# Designing a minibinder for a metal-sensitive transcriptional regulator

The target is a metal-sensitive transcriptional regulator from Desulfovibrionaceae.

Target sequence: MKKNASKNSVGDEVRGSSSQHYDPRAGQTQRGGDGAAQDEAPKLDDLQKDVLSRLKRIEGQVRGIQGMVRQGKECEDILIQVKAVSSALKSTTRQVLRRYVRTCHTRAVNAETEEEAAAQLEKTVKILTDFLDK

Starting binder sequence: SIRAEYLRIMKGFFRDMKRILKNRGTKKGVRLLKELFADFLKKFNAAPPKDVLYVIFSFLYKVIILFDQLDKEANQ

Here is the predicted structure of the unmutated complex.
């Protein structure tokens, strides 16, 4: 079927979602080590790197909120920042879901029976319906 | 071909999904997704062929991107 000519086989860092195309092969190049043997450091794919970057930013925002509370800032100002963190977490969840869909697709394609493949599709749809809206 | 048929079906549903999310909100979009795939899973009681699976999973990925884009637009 259609595979987009996605170019993200390199796990390097363009921030922000430069991937506008689904690439079902991106996760399959992460089987570890190009011989650099960096102590079995995890070989993170593009979606994992994006999630970590987003979480690092959220951590800083939360530390900022802690400072605002300690300083006695107005509740409205604190709540505005809480809302920003909530929105960032929602967007981060969507990146986790994108990786989940990629993983389930790989499992469905590699399934030994068509019944197992259908079960992976059903799991994928259920997870999306449970978490897409939060 | 059956693949081409499913591409047409999924393109139509993606268009409907965009309209629903823009005009009615994400809860209605999730409901549409549930209803679509309840019907598909009944019809594929004997599991879809692998090239149909590629089309379906590609669509599911695009739905996630669409939800993320609409959240970004709502925050602007």
């Amino acid at each position: 079927m259609k595979k987009n000519a996605s170019k993200n086989s390199v796990g390097d860092e363009v921030r922000g979602s430069s991937s506008q195309h689904y690439d079902p092969r991106a996760g399959q190049t992460q089987r570890g080590g190009d011989g650099a043997a960096q102590d079995e450091a995890p070989k993170l794919d593009d979606l994992q790197k994006d999630v970590l970057s987003r979480l690092k930013r959220i951590e800083g925002q939360v530390r900022g909120i802690q400072g605002m509370v300690r300083q006695g800032k107005e509740c409205e100002d604190i709540l505005i920042q809480v809302k920003a963190v909530s929105s960032a977490l929602k967007s981060t969840t969507r990146q986790v879901l994108r990786r989940y869909v990629r993983t389930c697709h790989t499992r469905a394609v590699n399934a030994e029976t068509e019944e197992e493949a259908a079960a992976q599709l059903e799991k994928t749809v259920k997870i999306l319906t449970d978490f897409l809206d939060k | 071909s059956i693949r081409a048929e499913y591409l047409r079906i999924m393109k139509g549903f993606f268009r409907d999904m965009k309209r629903i999310l823009k005009n009615r909100g994400t809860k209605k979009g999730v409901r549409l997704l549930k209803e679509l795939f309840a019907d598909f899973l009944k019809k594929f009681n004997a599991a879809p062929p692998k090239d149909v699976l590629y089309v379906i999973f590609s669509f599911l990925y695009k739905v996630i991107i669409l939800f993320d884009q609409l959240d970004k637009e709502a925050n602007q």

All structures and effects described here come from computer prediction, not from measurement.

## The end of helix 1, the loop and helix 2

What does R24K do in the binder's first helix? The design is predicted to bind better and becomes the template for what follows. Neither arginine nor lysine holds a steady target contact here, so the local chemistry does not explain the gain. Elsewhere, binder L41 and L53 pick up packing against target L121 and A108.

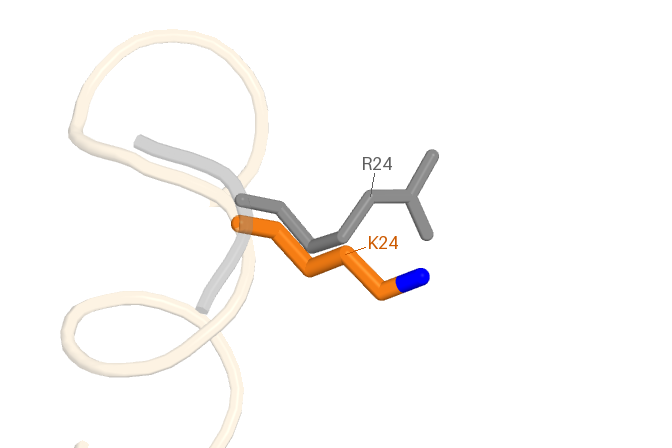
R24K, with no target residue near enough to draw; close-ups show the old side chain in gray, the new in orange and any target residues in blue. Each close-up shows one of several predicted models, with close polar atoms joined by dashes; the text follows the consensus of the predictions, so the two can differ.

How do L33V and F44V fare together in helix 2? They bring a large predicted loss, and the template stays. Binder L33 rests against target T129, but the shorter valine does not, and binder V30 loses that contact too. F44 has no steady partner, while V44 only grazes target L121. Reduced packing may matter, though the two substitutions cannot be separated.

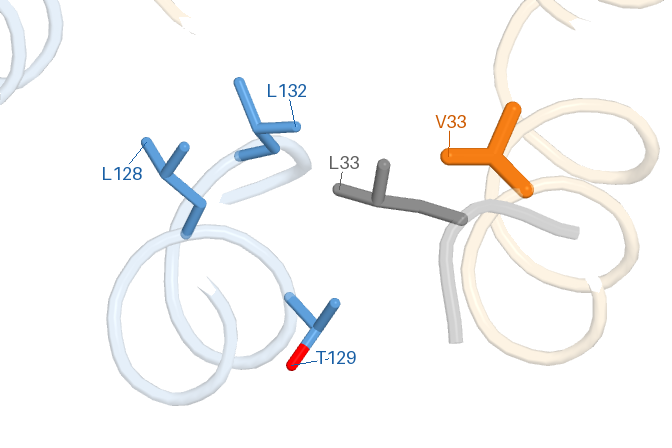
L33V beside target L128, T129 and L132.

What about T26S in the loop, with K27P at the start of helix 2? This design comes out far behind in the prediction and is dropped. Binder T26 hydrogen-bonds to target D133, which K27 brushes; neither replacement keeps a steady contact. The binder shifts, and its V30 and L33 leave target T129. Serine retains a hydroxyl, but proline restricts the backbone and could alter how the loop presents it.

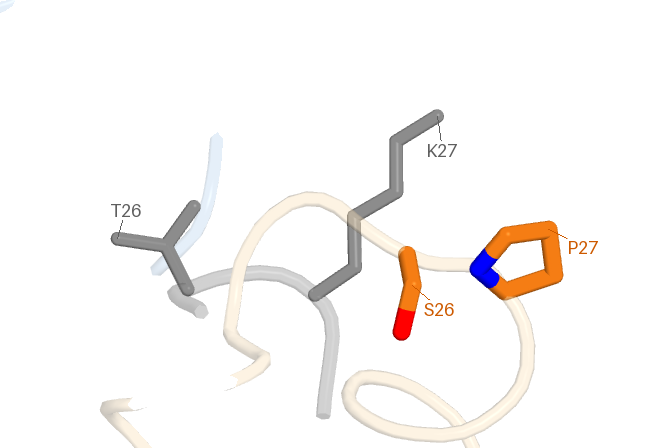
T26S and K27P, with the old binder laid onto the new pose and no target residue close enough to draw.

## Helix 3 and the neighboring loop and helix

What happens when K27P is paired with I64V in helix 3? The pair is expected to hurt, so the template is unchanged. Binder I64 lies among target R94, L97, R98, L128 and L132. Valine, one carbon smaller, gives up R94 and L128 and may underfill this site. The proline again loses the faint contact with target D133, so either substitution could contribute.

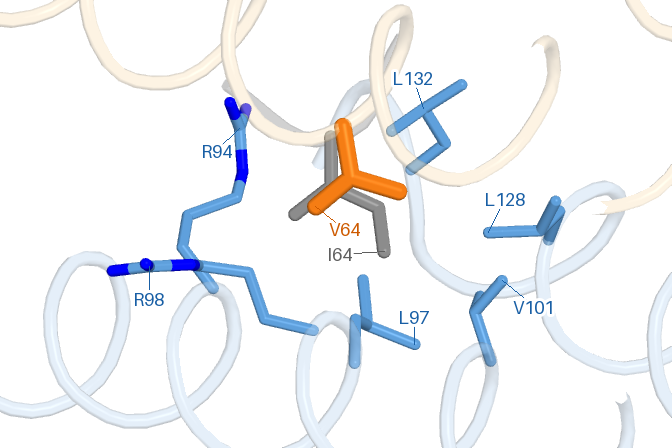
I64V among target R94, L97, R98, V101, L128 and L132.

How does the binder respond to L33F and F67R? It is predicted to bind much worse, and neither is kept. Binder F33 touches target T129 as leucine does. Near the end of helix 3, R67 retains phenylalanine's packing on target R94 and L132 and adds a hydrogen bond to the L132 backbone. However, it also puts a positive charge beside R94, a possible cost.

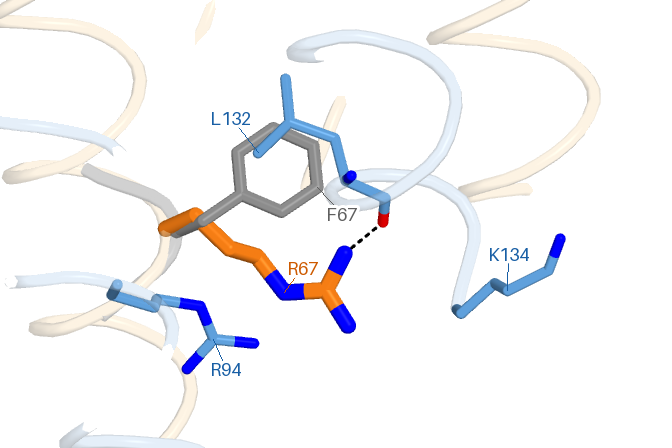
F67R near target R94, L132 and K134.

What is the effect of F44Y with I64L? The prediction shows a large loss, leaving the template in place. Binder position 44 has no steady contact with either ring. L64 keeps most of isoleucine's partners but loses target R94, and binder D68 loses its salt bridge to that arginine. Side-chain shape may matter at 64, although the tyrosine could also be responsible.

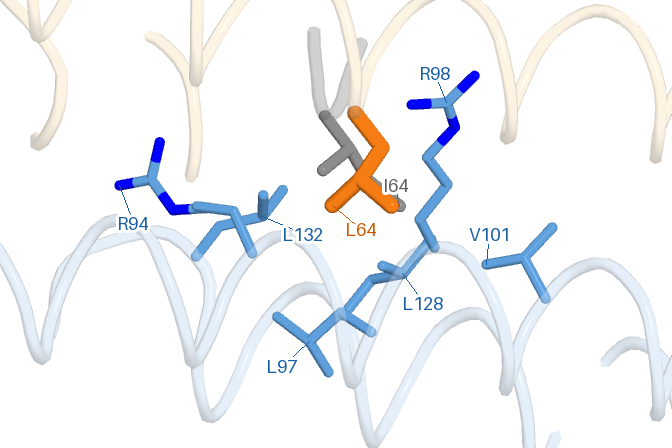
I64L surrounded by target R94, L97, R98, V101, L128 and L132.

Where do T26H and L33Y leave the design? It falls far behind in the prediction and is set aside. In the template, binder T26 bonds to target D133 and L33 meets target T129. Both replacements are bulkier rings, but the variant cannot be placed on the target with confidence, so there are no reliable new contacts to explain the result.

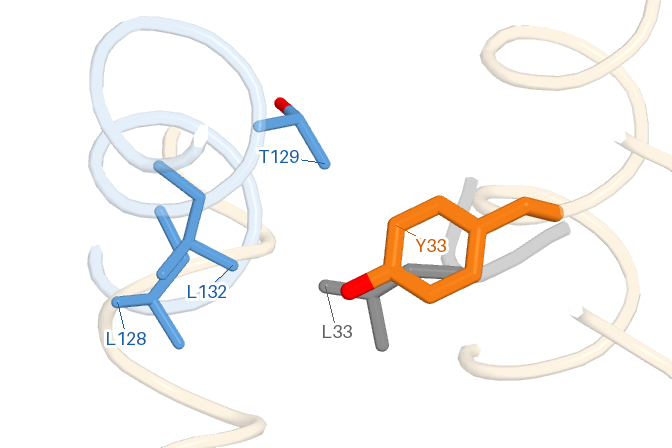
L33Y laid onto the earlier design's pose, near target L128, T129 and L132.

What does V30A do by itself in helix 2? It gives a predicted loss and is not carried forward. Binder V30 packs against target T129, whereas alanine makes no steady contact. The pose moves: binder F37 gains target L128 and L132, but binder L33, L41 and L53 each lose a partner. Valine's extra bulk probably helps hold this arrangement.

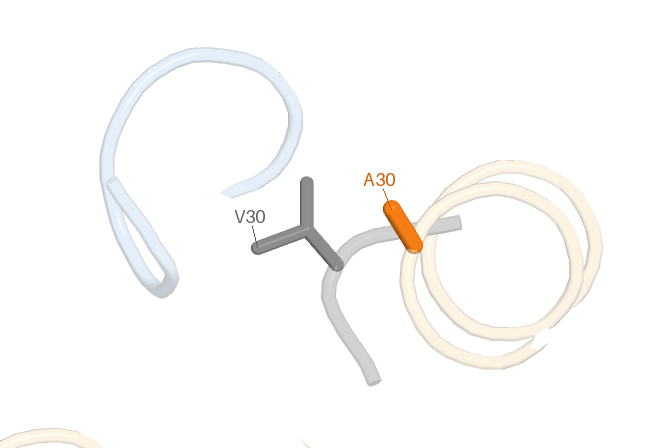
V30A, with the old binder laid onto the new pose and no target residue within drawing range.

## The middle of helix 3

How does L60I perform alongside K27A? The design is predicted to bind far worse, and the template stands. Binder A27 skims target D133 just as lysine does. L60 sits against target T124, V125 and L128, while isoleucine trades V125 for V101. Binder Y61 also loses its packing on target R98. Branching nearer the backbone may fit poorly here, but the alanine's share is unknown.

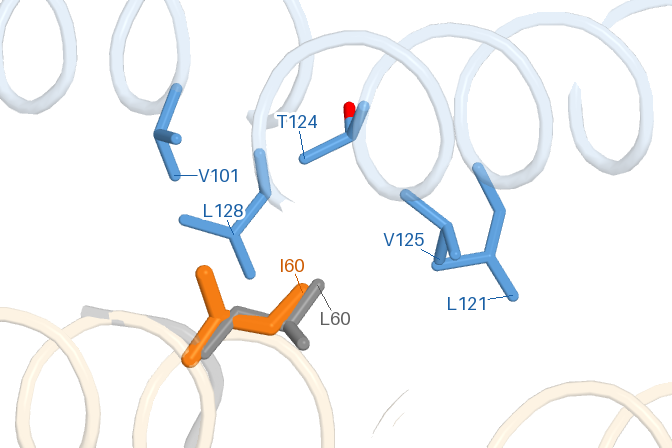
L60I among target V101, L121, T124, V125 and L128.

What follows from F57M and L60K? The pair is expected to hurt greatly and is discarded. Binder F57 spreads across target Y22, V101, C104, H105, A108, L121 and T124; methionine keeps only V101 and H105. K60 loses target V125 and brings a charge to a largely nonpolar surface. The pose shifts as well. Both the missing ring and the added charge are plausible causes.

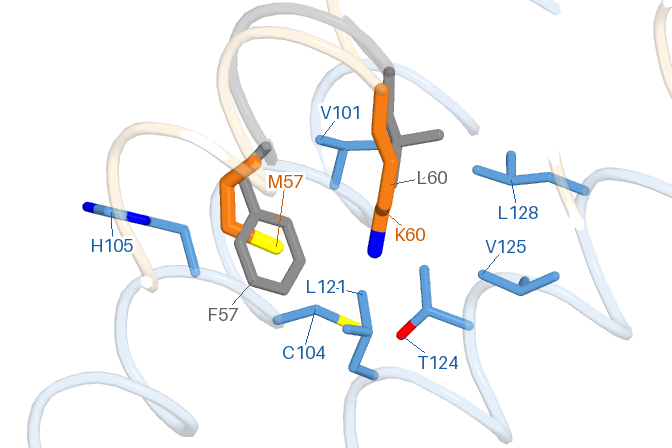
F57M and L60K against target V101, C104, H105, L121, T124, V125 and L128.

## Helix 1 and the ends of helix 3

What do E5R and Y6F do early in helix 1? They produce a large predicted gain, and this design becomes the template. Binder E5 and Y6 have no steady target contacts. In their place, R5 packs against target A118 and forms a salt bridge with E122, while F6 meets target A117, A118 and L121.

The binder repositions, bringing its I2 and I9 onto the target as helix 2 releases target T129. Reversing the charge suits an acidic neighbor, and removing tyrosine's hydroxyl suits a nonpolar patch, but neither substitution can be credited alone.

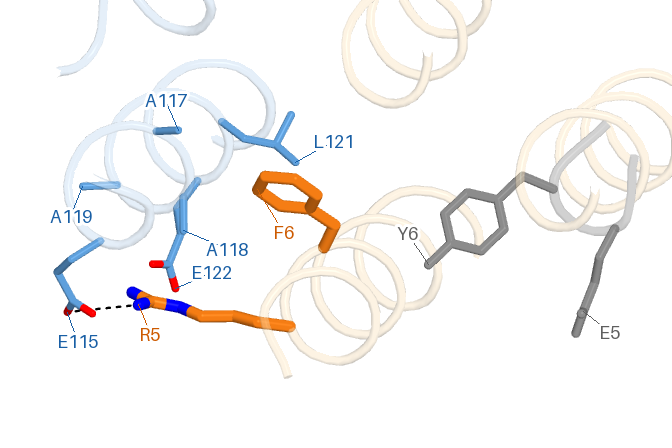
E5R and Y6F near target A117, A118, L121 and E122, with the old binder laid onto the new pose.

Does Y54H matter, early in helix 3? Predicted binding is about the same, so the template keeps tyrosine. Binder Y54 contacts target Y22, P24 and H105, whereas histidine only brushes H105. Elsewhere, binder K24 gains a salt bridge with target D133. Either the tyrosine's contacts contribute little or other changes offset their loss.

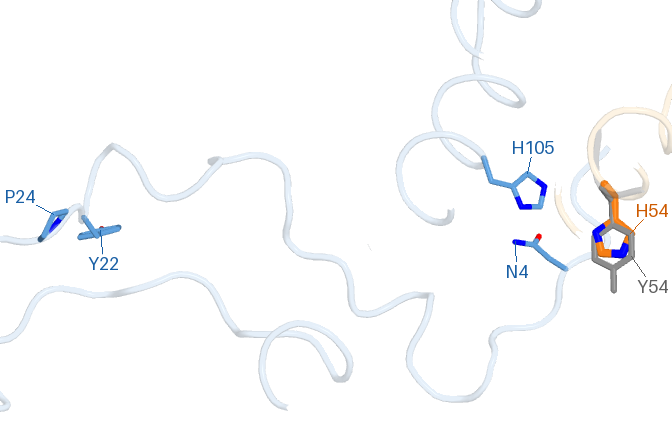
Y54H near target N4, Y22, P24 and H105.

How do R5K and F13M compare with the template's helix 1? The design comes out level in the prediction and is not adopted. Binder K5 keeps target A118 but loses the salt bridge to E122. M13 covers target V125 and L128 as phenylalanine does, and binder K24 again pairs with target D133. In this combination, neither the bridge at 5 nor the ring at 13 appears essential.

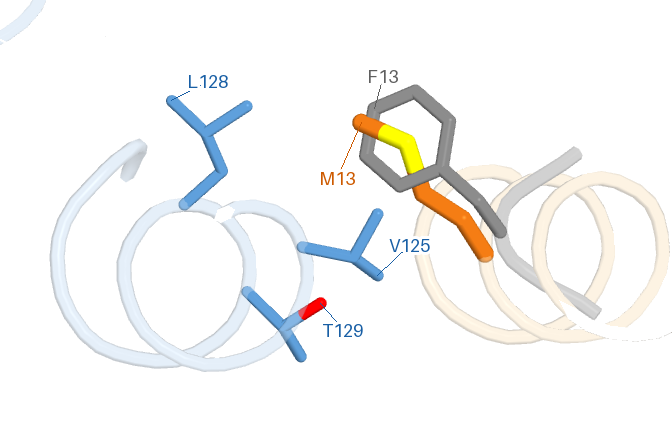
F13M beside target V125, L128 and T129.

What about K72S, late in helix 3? It makes no appreciable predicted difference, and lysine stays. Neither side chain has a steady target contact, which fits a binder position outside the working interface.

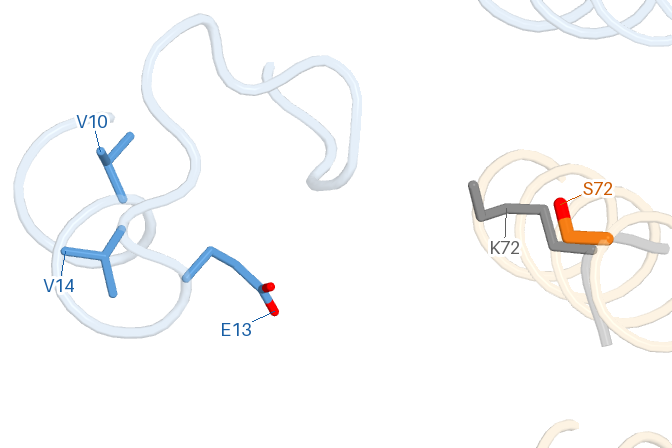
K72S with target V10, E13 and V14.

What does I2V change at the start of helix 1? The prediction is essentially unchanged, as is the template. Both binder side chains pack against target E114, so the smaller branched residue seems sufficient at this edge.

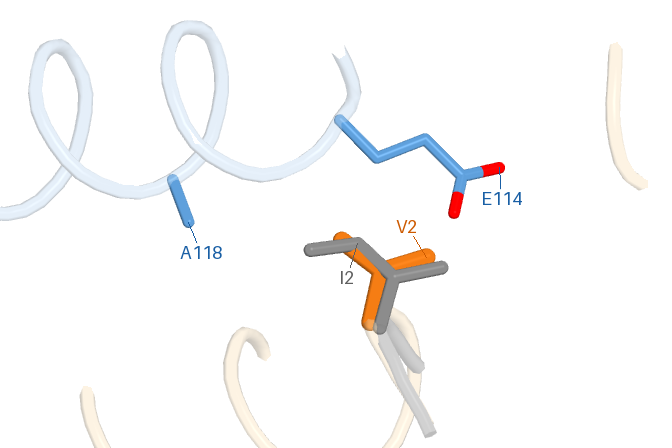
I2V beside target E114 and A118.

## Around target R94 and R98

How do Y61L and I65D fare in helix 3? The design is predicted to bind better and takes over as the template. Binder L61 preserves tyrosine's packing on target R98 and V101, while giving up target Y22 and a hydrogen bond to R102. Binder I65 touches target Q20; D65 instead forms a salt bridge with target R98.

Binder K24 also pairs with target D133, although that bridge appears in designs with no predicted gain too. An acid beside R98 is an appealing explanation, but the improvement belongs to the two substitutions together.

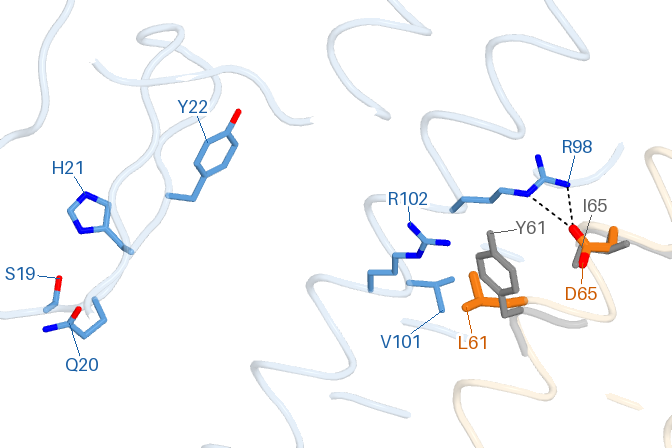
Y61L and I65D near target Q20, Y22, R98, V101 and R102.

What does K24R, restoring the starting residue, do on this template? The result is a predicted tie, and lysine is retained. Both binder residues form a salt bridge with target D133 and lie near the positive target K90. Arginine also approaches target R94 and loses the packing on D133. Lysine's earlier advantage therefore seems to depend on the surrounding sequence and pose.

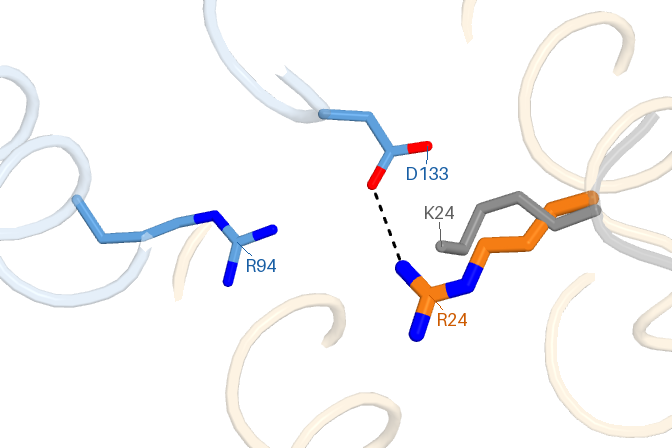
K24R near target R94 and D133.

## The whole interface

The best design overall carries E5R, Y6F, R24K, Y61L and I65D. It is predicted to bind far better than the starting binder, with a confidently modelled interface formed by helices 1 and 3.

Final binder sequence: SIRARFLRIMKGFFRDMKRILKNKGTKKGVRLLKELFADFLKKFNAAPPKDVLYVIFSFLLKVIDLFDQLDKEANQ

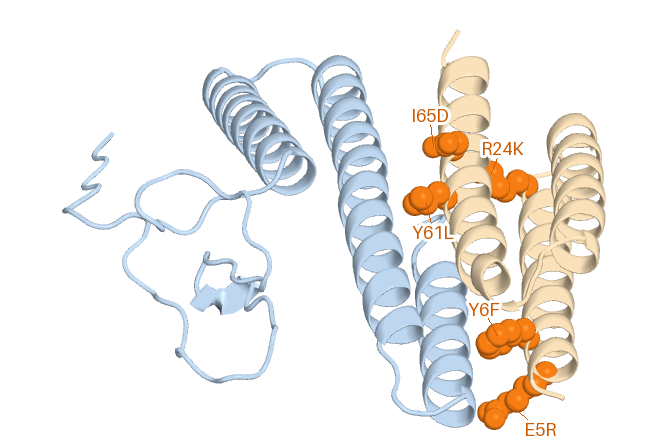
The final complex, with the target in pale blue, the binder in pale orange and side chains that differ from the start as orange spheres.

What does this target want from a binder? The predictions favor a hydrophobic center with complementary charges around it. On binder helix 3, F57 supplies a broad ring spanning target V101, H105, A108 and L121. L60 covers target V125 and L128, L61 meets target R98 and V101, and I64 fills the space by target L97, L128 and L132. Designs altering 57, 60 or 64 all fall behind in the prediction, though each carries a second substitution.

On binder helix 1, the favored face has nonpolar F6, I9, M10 and F13 along target A117 to L128, with a positive residue at 5 near target E122. Acidic binder residues at 65, 68 and 71 complement target R94 and R98, and a basic residue at 24 pairs with target D133.

The modelled outcomes argue against shrinking or reshaping the helix 3 core, putting lysine into it, or adding positive charge at binder position 67 beside target R94. In the earlier pose they also disfavor trimming binder V30, and every design that alters binder position 26 or 33 loses ground. There is more freedom at binder positions 2, 13, 54 and 72, where the substitutions tried leave predicted binding about the same.